User: An asparagine on one helix of the target, an OmpR/PhoB-type domain-containing protein from Chloroflexota, offers both its backbone and its side chain to a nanobody.
The target: MPEAFQPGTSPAGRLVLDPLSRRVWVAGTEVNPALSVPQFRLLEALYNHRGSVVARQDLVVAVWGDEEATGVSEQALDALVRRLRDRLAGLDRSHDYLLTVRGYGLRLDNPPARS
The starting nanobody: QVQLVESGGGLVQVGGSLRLSCVVSGSISSLGTMGWYRQAPGKRREMVADIFSNGEIEYAGSVKGRFTISRDNAKKTSYLQMNNVKPEDTGVYYCRLGNLRDYWGQGTQVTVSS
How does this binder sit?

Reply: Numbered sequentially rather than by an antibody scheme, its CDR1 and CDR3 meet the target's Asn48 and His49, CDR2 faces target Arg50, and the framework covers target Leu20. All structures and outcomes here are computed, not measured. Each step makes substitutions in the template, the best binder so far.

User: Take Thr33Val with Asp102Asn. Thr33 hydrogen-bonds to target Asn48, and Asp102 lies near target Glu44. Which way does binding move?

Reply: Upward, by prediction, making this the template. The pose shifts, Val33 rests against Asn48, and Asn102 hydrogen-bonds to Glu44. Trading like-charge repulsion for a hydrogen bond probably helps, though Val33 may contribute.

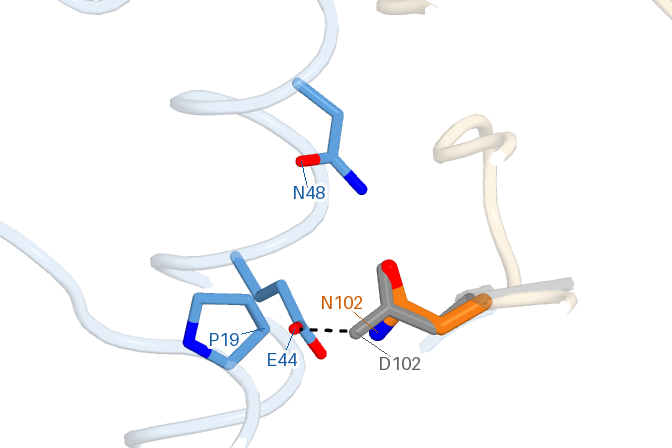
Asp102Asn, old side chain gray and new orange, with target Pro19, Glu44 and Asn48 in blue. Here and below, any dashes link polar atoms that lie close in one sampled model; some don't hold up in repeat predictions, and the text doesn't count them.

User: Ser53 has no steady contact, while Leu100 touches target Asp58 and Ala62. What is your verdict on Ser53Asn with Leu100Phe?

Reply: A predicted help, and both are kept. Asn53 still has no steady partner, but in a shifted pose Phe100 also reaches target Ala45, His49 and Val54, and binder Glu58 bonds to target Tyr47. The ring likely fills this partly nonpolar patch better.

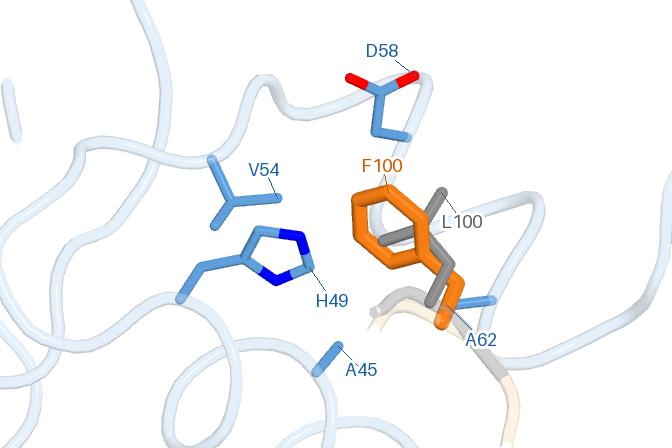
Leu100Phe with target Ala45, His49, Val54, Asp58 and Ala62.

User: Do Phe52Met and Phe100His gain or lose affinity? Phe52 lies against target Tyr47 and Arg50, and Phe100 covers that patch.

Reply: They lose predicted affinity. The pose moves, Met52 trades Tyr47 for target His49, and His100 retains only Ala62. A smaller, more polar ring may suit the patch poorly.

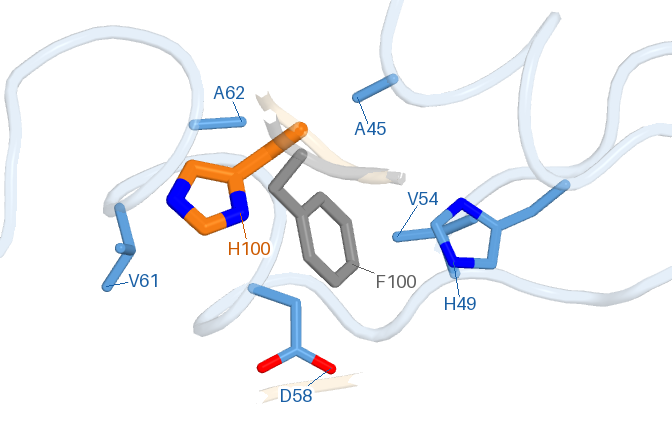
Phe100His with target Ala45, His49, Val54 and Ala62.

User: Gly98 grazes target Asn48. Where does Gly98Glu take binding, paired with Phe100Arg on the patch?

Reply: Sharply downward in the prediction, with no reliable pose to inspect. Crowding at 98 or charge on the patch could be responsible.

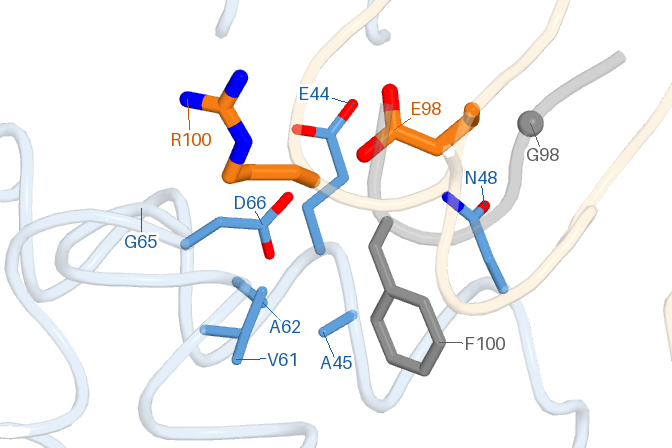
Gly98Glu and Phe100Arg near target Glu44, Ala45, Asn48 and Ala62.

User: Glu56 forms a salt bridge with target Arg50, and Asn102 bonds to target Glu44. Do Glu56Asn and Asn102Gln help or hinder?

Reply: They are predicted to hinder. Gln102 keeps the Glu44 bond, but neutral Asn56 hardly reaches Arg50, and binder Glu58 and Arg96 each lose a hydrogen bond. The missing charge pair is a plausible cause.

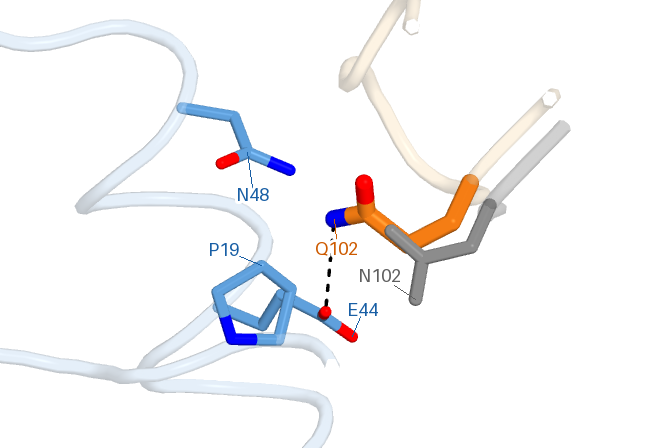
Asn102Gln with target Pro19, Glu44 and Asn48.

User: Arg96 touches target Pro19 and bonds to target Asn48, as does Asn99's backbone. What happens to affinity with Arg96Gly and Asn99Val?

Reply: Predicted affinity falls steeply, and no trustworthy pose emerges. Glycine removes Arg96's side chain and branched valine may distort the loop, so both links to Asn48 could suffer.

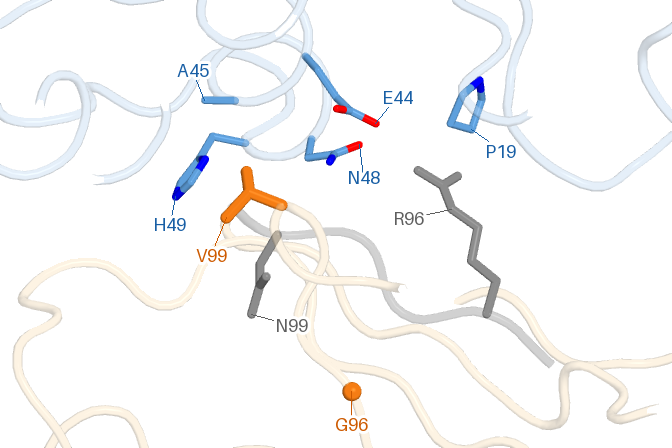
Arg96Gly and Asn99Val near target Pro19, Asn48 and His49.

User: Gly32 brushes target Asn48 and His49, and Glu56 pairs with target Arg50. Which direction for Gly32Asn with Glu56Tyr?

Reply: Far downward, as modelled. Asn32 bonds to His49, but the pose shifts, breaking binder Ser30's bond to His49 and Val33's backbone bond to Asn48. Tyr56 touches Arg50 without a salt bridge. A side chain at 32 may displace CDR1.

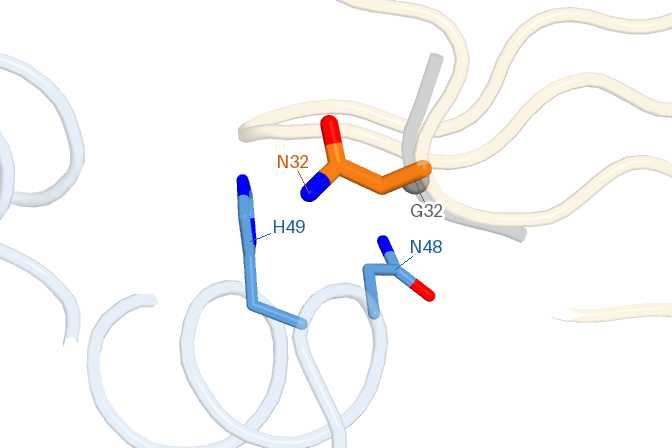
Gly32Asn with target Asn48 and His49.

User: And your verdict on Gly98Pro, beside target Asn48, with Phe100Leu on the patch?

Reply: A large predicted hindrance, leaving the pose uncertain. Leucine docked well enough in the starting design, so I suspect proline, which restricts the backbone where glycine frees it.

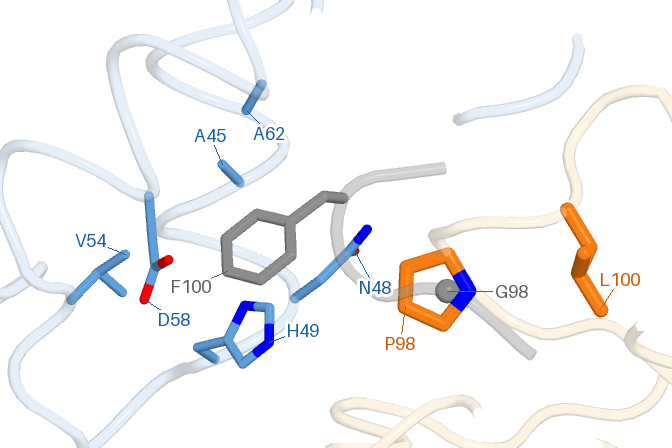
Gly98Pro and Phe100Leu laid onto the template's pose, near target Asn48, His49 and Ala62.

User: Val33 packs against target Asn48 and bonds to its backbone. Does Val33Ala gain or lose when Phe100Leu accompanies it on the patch?

Reply: The pair loses computed affinity. Ala33 preserves both interactions, whereas Leu100 gives up target Ala45, His49 and Val54, pointing to the missing ring as the likelier cause.

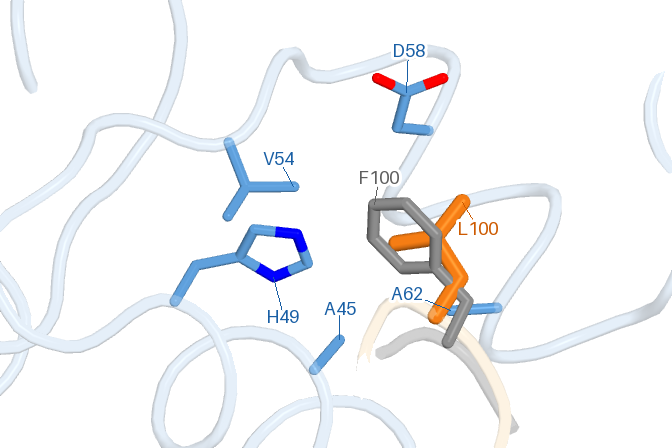
Phe100Leu with target Ala45, His49, Val54, Asp58 and Ala62.

User: Gly98 skims target Asn48, and Asn99's backbone bonds to it. Which way do Gly98Tyr and Asn99Tyr send binding?

Reply: Steeply downward, by prediction. Tyr98 reaches target Glu44, Ala45 and Asn48, but Tyr99 finds no steady partner, and the binder shifts, losing the Ser30 and Val33 hydrogen bonds. The added bulk seems to pry CDR1 away.

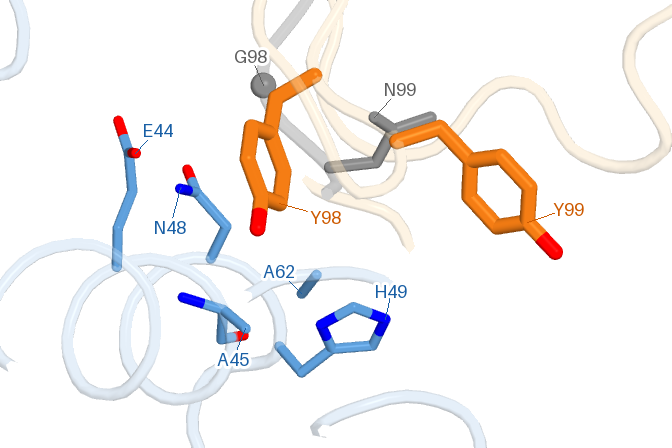
Gly98Tyr and Asn99Tyr near target Glu44, Ala45 and Asn48.

User: Glu58 bonds to target Tyr47 and pairs with target Arg50, while Tyr59 grazes target Gly8 and Thr9. Are Glu58Gly and Tyr59His a help or a hindrance?

Reply: A predicted help, giving a new template. Despite the loss of Glu58's bonds, His59 makes a backbone-to-backbone hydrogen bond with target Ser10, and binder Phe52 gains target Ala12. Glycine may let CDR2 settle against this loop.

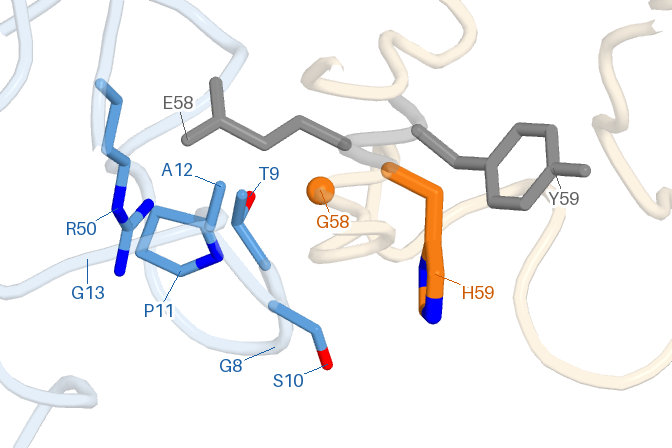
Glu58Gly and Tyr59His with target Ser10, Pro11, Ala12 and Arg50.

User: Phe52 now touches target Ala12, Tyr47 and Arg50, and Gly58 skims the Ser10 loop. How does affinity fare with Phe52Ala and Gly58Arg?

Reply: It is predicted to drop. Ala52 retains only Arg50. Arg58 bonds to Tyr47 but brings positive charge near Arg50. Lost packing and repulsion may outweigh a new salt bridge from binder Asp50 to Arg50.

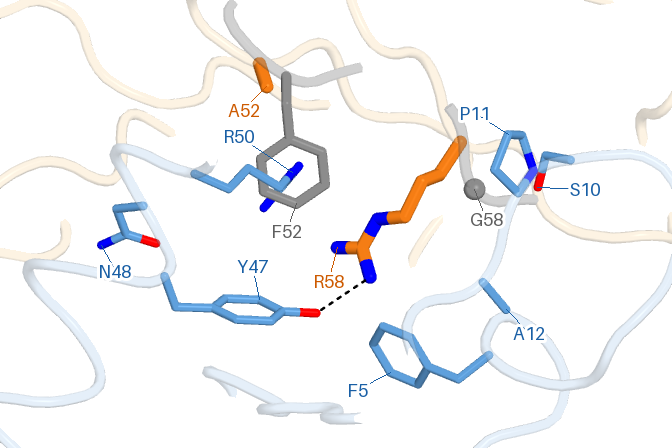
Phe52Ala and Gly58Arg with target Ala12, Tyr47 and Arg50.

User: What direction for Val33His, against target Asn48, with Gly58Ile, by the target's Ser10 loop?

Reply: Strongly downward, as computed. His33 adds a bond to Asn48 and Ile58 touches Ser10, while binder Phe52 loses target Ala12. Crowding is possible, but the contacts do not explain so large a fall.

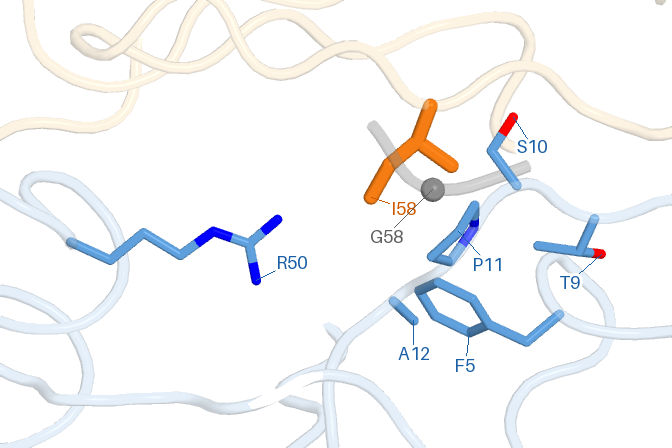
Gly58Ile with target Ser10, Pro11, Ala12 and Arg50.

User: Binder Asp50 lightly touches target Ala12 and Tyr47, and Glu56 pairs with target Arg50. Your verdict on Asp50Phe with Glu56Asp?

Reply: Neither help nor hindrance in the prediction, so the template stands. Asp56 keeps the salt bridge, suggesting either acid serves. Phe50 packs against Ala12, perhaps offsetting the loss of binder His59's backbone bond.

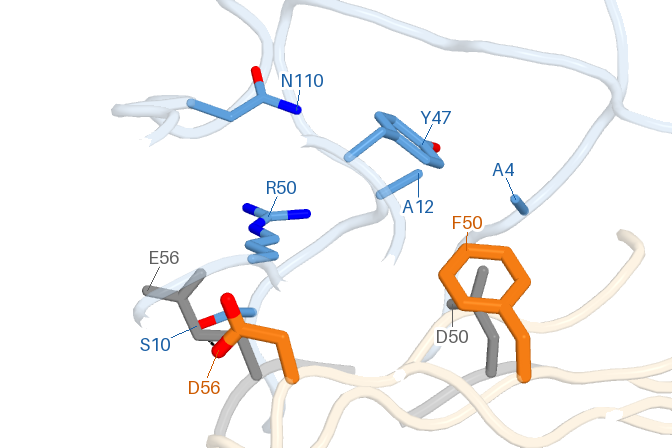
Asp50Phe and Glu56Asp with target Ala12, Tyr47 and Arg50.

User: Gly32 borders target Asn48 and His49, and Phe100 covers target Ala45, His49, Val54 and Asp58. Do Gly32Asn and Phe100Tyr gain or lose?

Reply: They lose heavily in predicted affinity, with no dependable pose. Asn32 featured in an earlier large loss, so tyrosine's hydroxyl cannot be singled out.

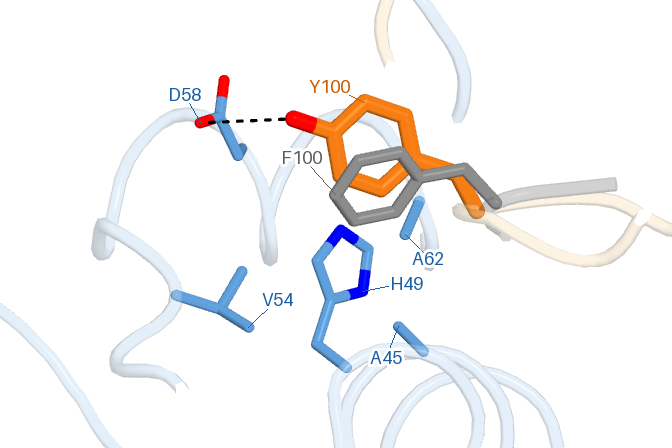
Phe100Tyr near target Ala45, His49, Val54 and Asp58.

User: Which way for Gly32Phe, at that same spot, with Ile57Val? Ile57 just brushes the target's Ser10 loop.

Reply: Far downward, as modelled. Phe32 contacts target Asn48 and His49, but the pose shifts and the Ser30 and Val33 bonds break again. Val57 grazes target Pro7 and Gly8. Position 32 appears to lack room.

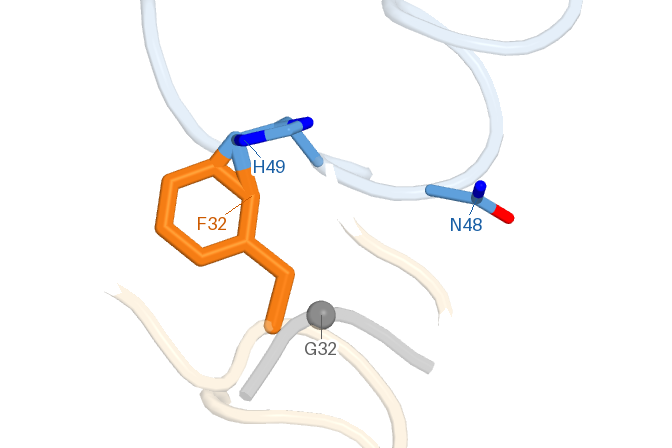
Gly32Phe with target Asn48 and His49.

User: Which design comes out best, and what does this target want?

Reply: The template carrying Thr33Val, Ser53Asn, Glu58Gly, Tyr59His, Leu100Phe and Asp102Asn, which has a confident modelled interface and is predicted to bind far better than the start.
Its sequence: QVQLVESGGGLVQVGGSLRLSCVVSGSISSLGVMGWYRQAPGKRREMVADIFNNGEIGHAGSVKGRFTISRDNAKKTSYLQMNNVKPEDTGVYYCRLGNFRNYWGQGTQVTVSS

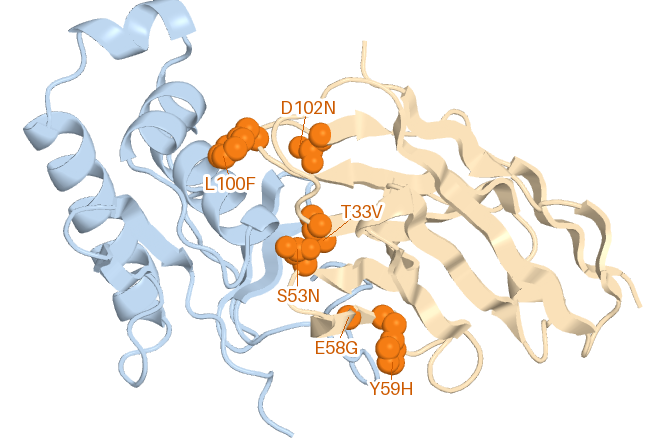
The final complex, target pale blue and binder pale orange, with changed side chains as orange spheres.

The predictions favor surrounding target Asn48 with hydrogen bonds from Arg96 and the backbones of Val33 and Asn99, while Ser30 holds target His49. They favor phenylalanine at 100 for the Ala45 and Val54 patch, phenylalanine at 52 against target Tyr47, an acid at 56 for target Arg50, and a neutral amide at 102 facing target Glu44. Gly58 and His59 suit the target's Ser10 loop, while framework Tyr37, Arg45 and Trp104 cover target Leu20.

They disfavor replacing Gly32 or Gly98, enlarging Gly58, and shrinking the rings at 52 and 100. Because substitutions come in pairs, each preference remains an inference.